Designing a minibinder against a bacterial DUF6933 domain

The site on this bacterial DUF6933 domain-containing protein poses a problem of mixed chemistry. Serine hydroxyls and a glutamate lie alongside tyrosines, prolines and a leucine. A binder has to cover the nonpolar surfaces without burying polar groups that are left with no hydrogen-bond partner.

Target sequence: MVIVRATRKLLQRLGPVSAVEEQESTSLLGDWYATLLPWRPRQVALLVSQTTLLPVLMPLAPAATLLDRFPEHLAAVLRAHKVPETVVQSEAAETADYTLATTASRSLTGSMNEFAYLAQAHRVADRNPDLLALSLQLATVPCGPLYPRHVSPDRELTALLQNVT

Starting binder, a helical protein of 68 residues: MTEKEFKVFLEFLKKHFPFLAGYIEGVLKENGGKLSPEVSEDFEKYLNWFVENFPEFREKIEEVRKKQ

All structures and outcomes here come from computer prediction, and none is measured. Each step edits the parent sequence, meaning the best design so far, and is compared with it. Every residue mentioned with a number above 100 belongs to the target, and the rest belong to the binder.

1. The edits are Tyr23Gln + Phe50Arg + Phe54Leu. Tyr23 rests against the target's Gly144 and Pro145, Phe50 covers Pro142, and Phe54 grazes Leu118. In the presence of these edits, predicted binding appears greatly diminished, so the parent sequence stays. No reliable placement of the binder emerges. Removing three aromatic rings may cost too much nonpolar contact, though their effects cannot be separated.

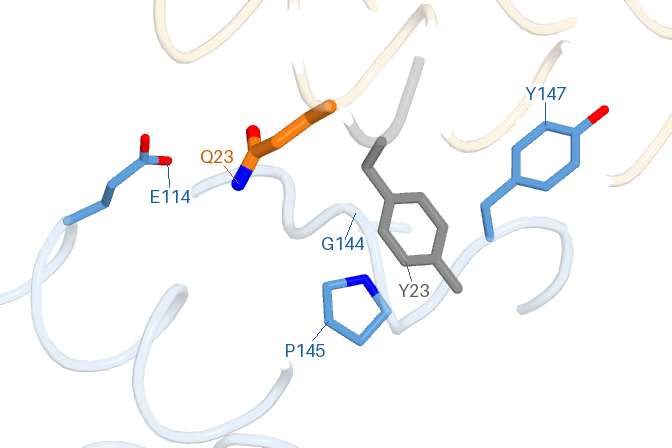
Tyr23Gln overlaid on the parent's pose near Gly144, Pro145 and Tyr147, with the old side chain gray, the new one orange and target residues blue. Each close-up shows one of several predicted models, with close polar atoms joined by dashes; some don't hold up in repeat predictions, and the text doesn't count them.

2. The edits are Phe19Gln + Asn53Gln + Phe54Ile. Phe19, in helix 2, lies against Ser107, Gly110, Ser111, Glu114 and Pro145. Asn53 has no lasting contact, and loop residue Phe54 only brushes Leu118. As a result of these edits, much predicted affinity is gained, and this becomes the parent sequence. Gln19 hydrogen-bonds to Ser107 and Ser111, the longer Gln53 bonds to His122 and Gln137, and Ile54 settles against Leu118 and Ala121. Pairing polar with polar and nonpolar with nonpolar probably helps, but the credit is shared.

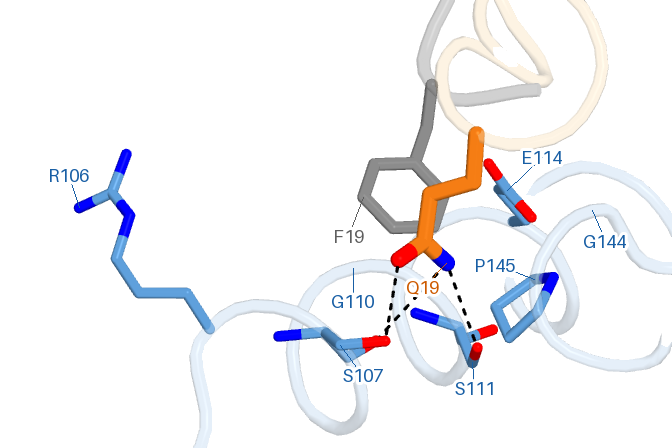
Phe19Gln beside the target's Ser107, Gly110, Ser111 and Glu114.

3. The edit is Tyr46Asp, in helix 3. Tyr46 touches Pro142 and Tyr147 and hydrogen-bonds to the latter. When Tyr46Asp is introduced, the complex is predicted to be tighter, and the edit is carried forward. Aspartate keeps the Pro142 contact and the hydrogen bond. A compact polar group may serve the target's tyrosine hydroxyl with less crowding than a second ring.

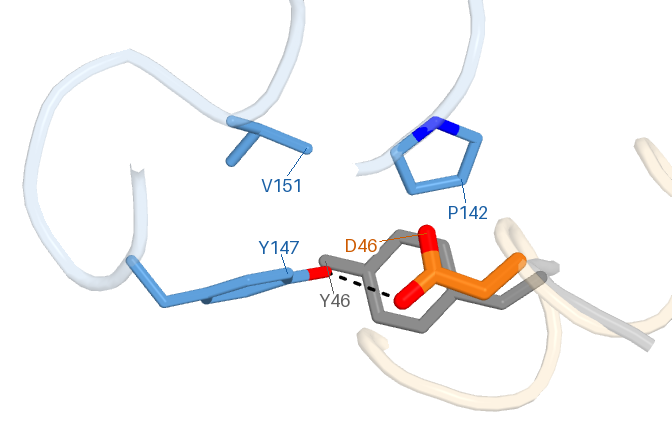
Tyr46Asp with the target's Pro142, Tyr147 and Val151.

4. The edits are Phe12Tyr + Phe17His + Asp46Glu. Phe12, in helix 1, leans on Tyr117, and loop residue Phe17 spans Glu114, Tyr117 and Leu118. Asp46 touches Pro142 and bonds to Tyr147. Swap in these three and the binder is expected to end up much weaker, so they are dropped. The modelled arrangement is too uncertain to read. More polar rings may suit the Tyr117 and Leu118 surface poorly, or the longer acid may be at fault.

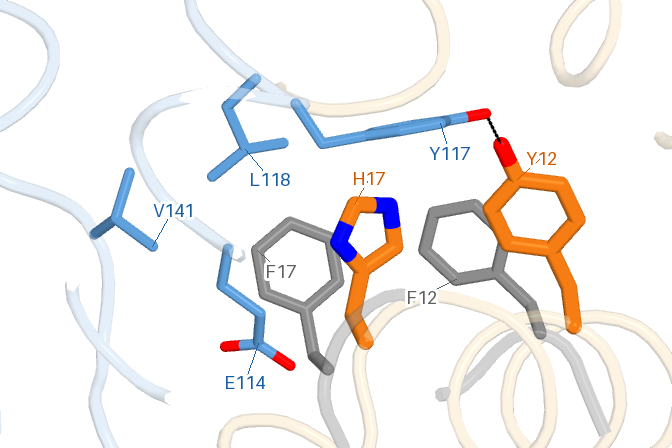
Phe17His and Phe12Tyr near the target's Glu114, Tyr117 and Leu118.

5. The edits are Pro18Phe + Gln19Leu + Phe50Trp. Pro18 touches Glu114, Gln19 bonds to both serines, and Phe50 covers Val141 and Pro142. With these in place, the target is predicted to be engaged far worse than by the parent sequence, which is kept. There is no dependable complex to inspect. Leucine's side chain cannot hydrogen-bond, and the added bulk at 18 and 50 may not fit.

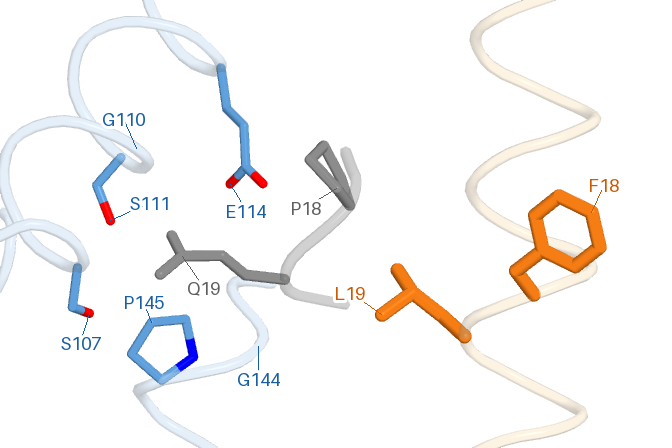
Gln19Leu and Pro18Phe overlaid on the parent's pose near Ser107, Ser111 and Glu114.

6. The edits are Phe43Arg + Gln53Leu + Ile54Val. Phe43 sits against Tyr147, Gln53 bonds to His122 and Gln137, and Ile54 contacts Leu118 and Ala121. I'd call this set a heavy loser for predicted binding, and it is discarded. Arg43 hydrogen-bonds to Tyr147, but Leu53 bonds to His122 only through its backbone, and the shorter Val54 hardly reaches the target. The losses at 53 and 54 plausibly outweigh the new bond.

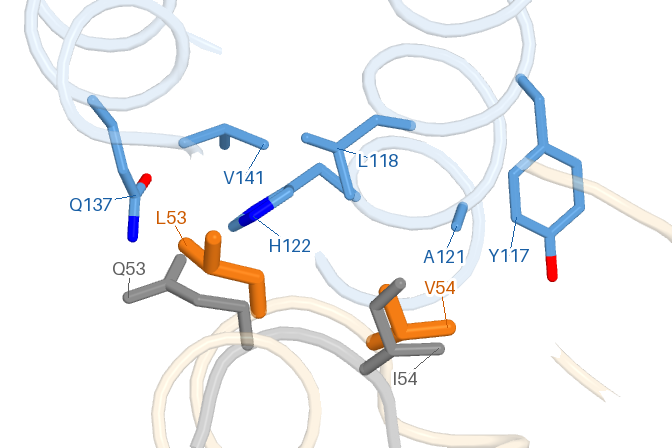
Gln53Leu and Ile54Val with the target's Leu118, Ala121, His122 and Gln137.

7. The edits are His16Val + Gln19Thr + Phe43Met. His16 contacts Tyr117, Gln19 bonds to the serines, and Phe43 contacts Tyr147. In their presence, modelled binding appears sharply diminished, and the parent sequence stands. The binder shifts, with Thr19 bonding to Ser111, Glu114 and the Gly144 backbone but missing Ser107. Val16 only skims Tyr117, Phe12 leaves it, and Met43 finds no stable partner. Thinner cover on both target tyrosines may contribute.

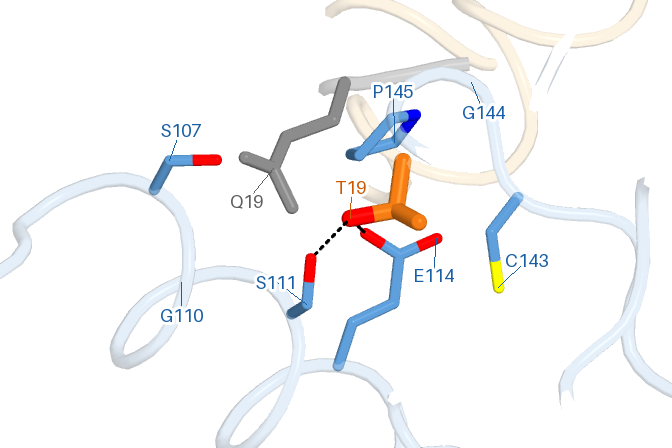
Gln19Thr among the target's Ser107, Ser111, Glu114 and Gly144.

8. The edit is Trp49Val, in helix 3. Trp49 stretches across Leu118, Thr140, Val141 and Pro142 and hydrogen-bonds to Thr140. As a result of Trp49Val, a great deal of predicted affinity is lost, so tryptophan stays. Valine touches only Thr140 and Val141, and the binder moves, taking Phe12 and His16 off Tyr117. A short, branched side chain apparently lacks the reach needed here, and the effect spreads to helix 1.

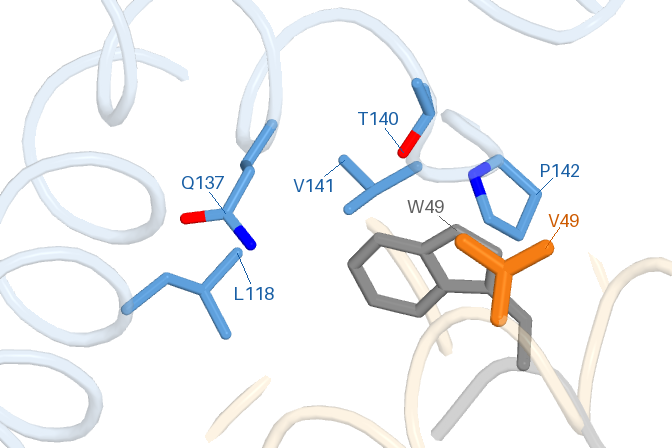
Trp49Val beside the target's Leu118, Thr140, Val141 and Pro142.

9. The edits are Gln19Asn + Tyr23Trp + Gln53Met. Gln19 bonds to the serines, Tyr23 lies on Tyr147, and Gln53 bonds to His122 and Gln137. When these are introduced, the modelled complex is much weaker, and none is kept. The binder is displaced, and Trp23 spreads over Pro142, Tyr147 and Val151. Asn19 bonds to Ser111 but not Ser107, while Met53 merely touches His122. The larger ring seems not to repay the lost polar contacts.

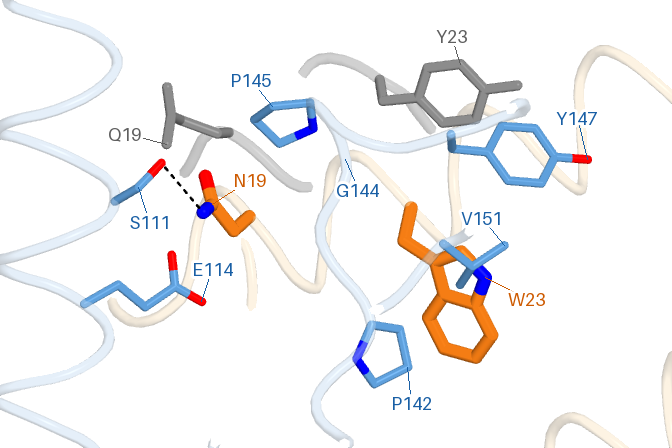
Gln19Asn and Tyr23Trp with the target's Ser111, Glu114, Pro142 and Tyr147.

10. The edit is Asp46Thr. Asp46 touches Pro142 and hydrogen-bonds to Tyr147. Swap in threonine and the binder is predicted to bind about like the parent sequence, which retains aspartate. Thr46 reproduces both interactions, suggesting that small size and hydrogen bonding matter more here than negative charge.

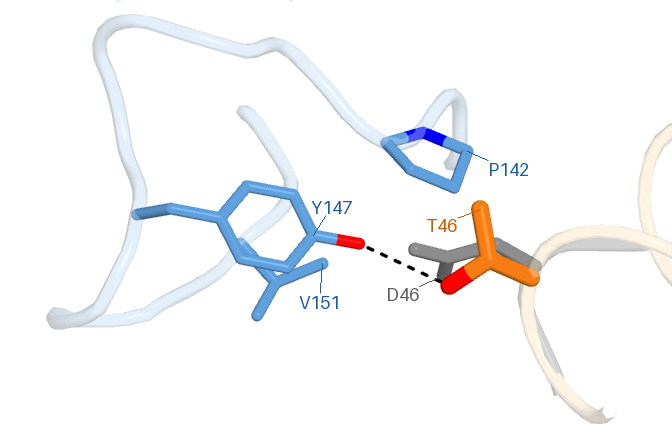
Asp46Thr near the target's Pro142 and Tyr147.

11. The edits are Leu20Arg + Phe43Arg + Asp46Ile. Leu20 meets Gly144 and Tyr147, Phe43 also meets Tyr147, and Asp46 bonds to it. With these in place, the target is expected to be engaged far worse, and the parent sequence is unchanged. The prediction gives no trustworthy binding mode. Two arginines may be hard to accommodate around one tyrosine, and isoleucine cannot replace aspartate's hydrogen bond.

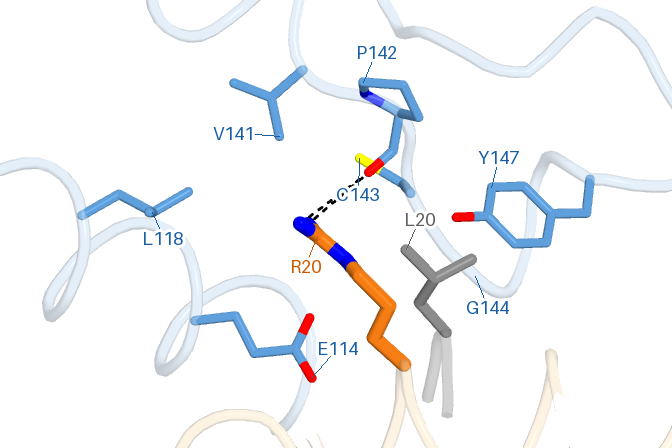
Leu20Arg near the target's Pro142, Gly144 and Tyr147.

12. The edit is Gln19His. Gln19 bonds to both serine side chains and the Ser107 backbone, while its own backbone bonds to Glu114. I'd call Gln19His roughly neutral for predicted binding, and glutamine stays. Histidine keeps the bonds involving backbone atoms and gives up those to the hydroxyls. Its ring adds contact with Gly110 and Ser111, which may compensate.

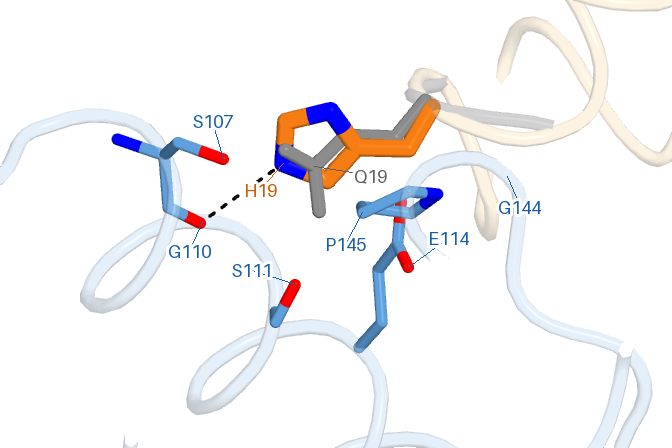
Gln19His with the target's Ser107, Gly110, Ser111 and Glu114.

13. The edits are Tyr23Glu + Asp42Arg + Trp49Lys. Tyr23 lies on Tyr147, Asp42 now has no consistent contact, and Trp49 spans Leu118 and Thr140 through Pro142, bonding to Thr140. In the presence of these edits, predicted binding appears enhanced, giving a new parent sequence. Glu23 contacts Gly144, Tyr147 and Pro148, and Arg42 both leans on Tyr147 and bonds to it. Ile24, Val27 and Asp46 also close around that ring. Lys49 touches only Pro142, a contact valine lacked. Enclosing Tyr147 may offset the loss of tryptophan, although no edit is tested alone.

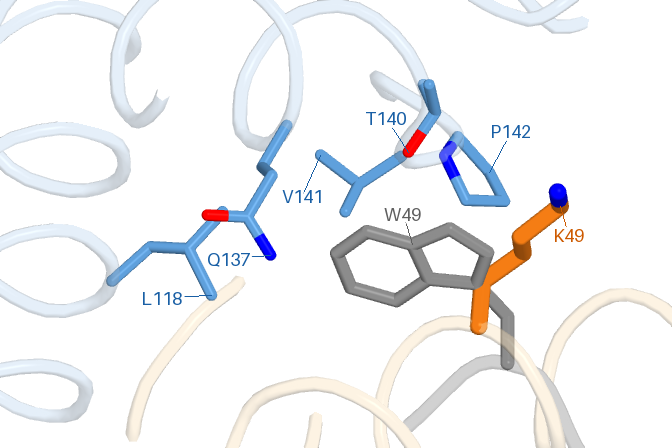
Trp49Lys beside the target's Leu118, Thr140, Val141 and Pro142.

14. The edit is Glu23Asp. Glu23, in helix 2, touches Gly144, Tyr147 and Pro148. As a result of Glu23Asp, predicted affinity is neither appreciably gained nor lost, and glutamate remains. The shorter acid still reaches Gly144 and Tyr147, so the Pro148 contact seems dispensable.

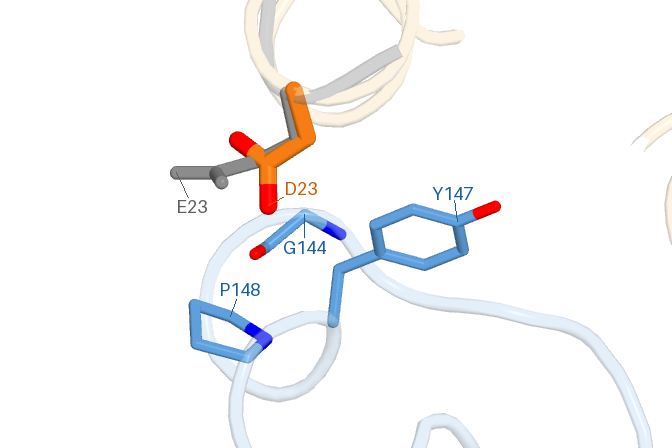
Glu23Asp with the target's Gly144, Tyr147 and Pro148.

15. The edits are Gln19His + Glu23Ile + Ile54Trp. Gln19 bonds to the serines, Glu23 touches Gly144, Tyr147 and Pro148, and Ile54 meets Leu118 and Ala121. When these are introduced, the complex is predicted to be far weaker, so they are set aside. The binder's position is unresolved. Histidine was tolerated alone in an earlier parent, so suspicion falls on the nonpolar Ile23 or the bulky Trp54.

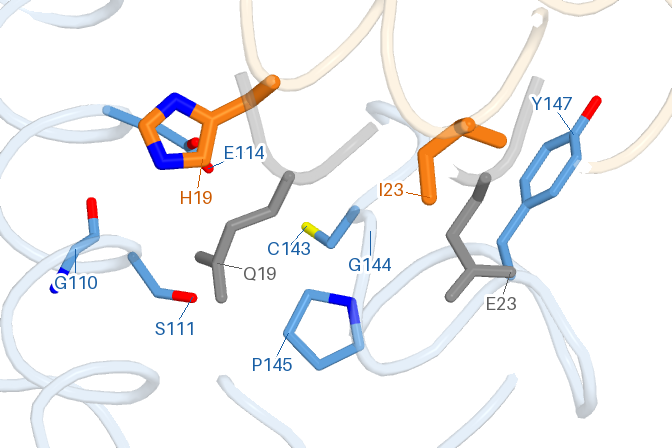
Gln19His and Glu23Ile overlaid on the parent's pose near Ser111, Glu114, Gly144 and Tyr147.

16. The edits are Gln19Asn + Leu20Gln + Arg42Phe. Gln19 bonds to the serines, Leu20 contacts Pro142, Gly144 and Tyr147, and Arg42 bonds to Tyr147. Swap in these and the binder ends up much weaker in the prediction, leaving the parent sequence in place. Asn19 misses the Ser107 hydroxyl, Gln20 bonds to the Gly144 backbone, and Phe42 touches Tyr147 without bonding. Losing arginine's bond or burying an amide at 20 could hurt, but the contacts do not fully explain so large a drop.

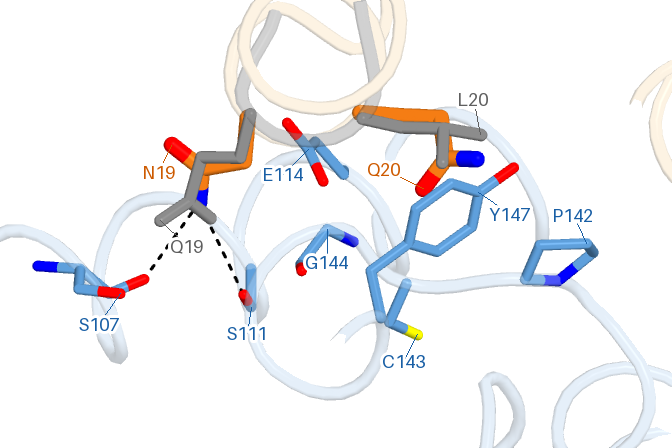
Gln19Asn and Leu20Gln with the target's Ser107, Ser111, Gly144 and Tyr147.

17. The edits are Phe12Arg + Gln19Ala + Leu20Phe. Phe12 rests on Tyr117, Gln19 bonds to the serines, and Leu20 lies against Pro142, Gly144 and Tyr147. With these in place, the target is predicted to be engaged far worse than by the parent sequence, which is retained. No credible complex emerges. Alanine cannot reach the serines, arginine replaces a ring at Tyr117, and Phe20 may crowd its neighbors, so any of them could contribute.

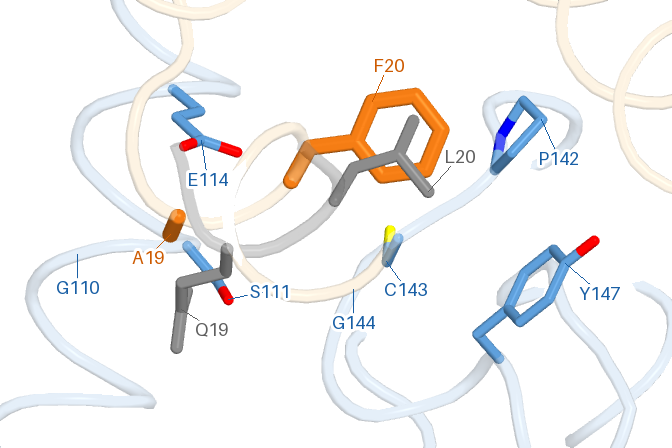
Gln19Ala and Leu20Phe near the target's Ser111, Glu114, Pro142 and Tyr147.

The best design overall comes from step 13 and carries Phe19Gln + Tyr23Glu + Asp42Arg + Tyr46Asp + Trp49Lys + Asn53Gln + Phe54Ile. Its interface is modelled with confidence, and it is predicted to bind far better than the starting binder.

Final sequence: MTEKEFKVFLEFLKKHFPQLAGEIEGVLKENGGKLSPEVSERFEKDLNKFVEQIPEFREKIEEVRKKQ

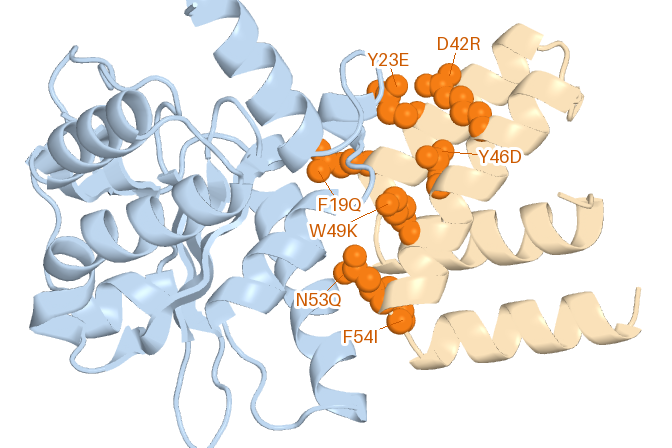
The whole final complex, with the target pale blue, the binder pale orange and side chains that differ from the start as orange spheres.

Against this target, the predictions favor surrounding Tyr147 with both kinds of chemistry. Leu20, Ile24 and Val27 supply nonpolar contact, while Arg42 and a small polar residue at 46, aspartate or threonine, supply hydrogen bonds. Either acid serves at 23. At the serines, they favor glutamine or histidine at 19, both of which bond to the Ser107 backbone.

The favored design also covers Tyr117 with Phe12, His16 and Phe17, covers Val141 and Pro142 with Phe50, and fits the medium-sized Ile54 against Leu118 and Ala121. Gln53 offers a long polar side chain to His122, Gln137 and Thr140. Position 49 appears to need enough reach to meet Pro142, from tryptophan or, alongside the changes at 23 and 42, from lysine.

The clearest thing to avoid is valine at 49. The predictions also disfavor variants with short or aliphatic side chains at 19, nonpolar ones at 53, or replacements for Phe12, Phe17, Leu20, Phe43 and Phe50. Those warnings are less certain, because each comes from edits made in combination.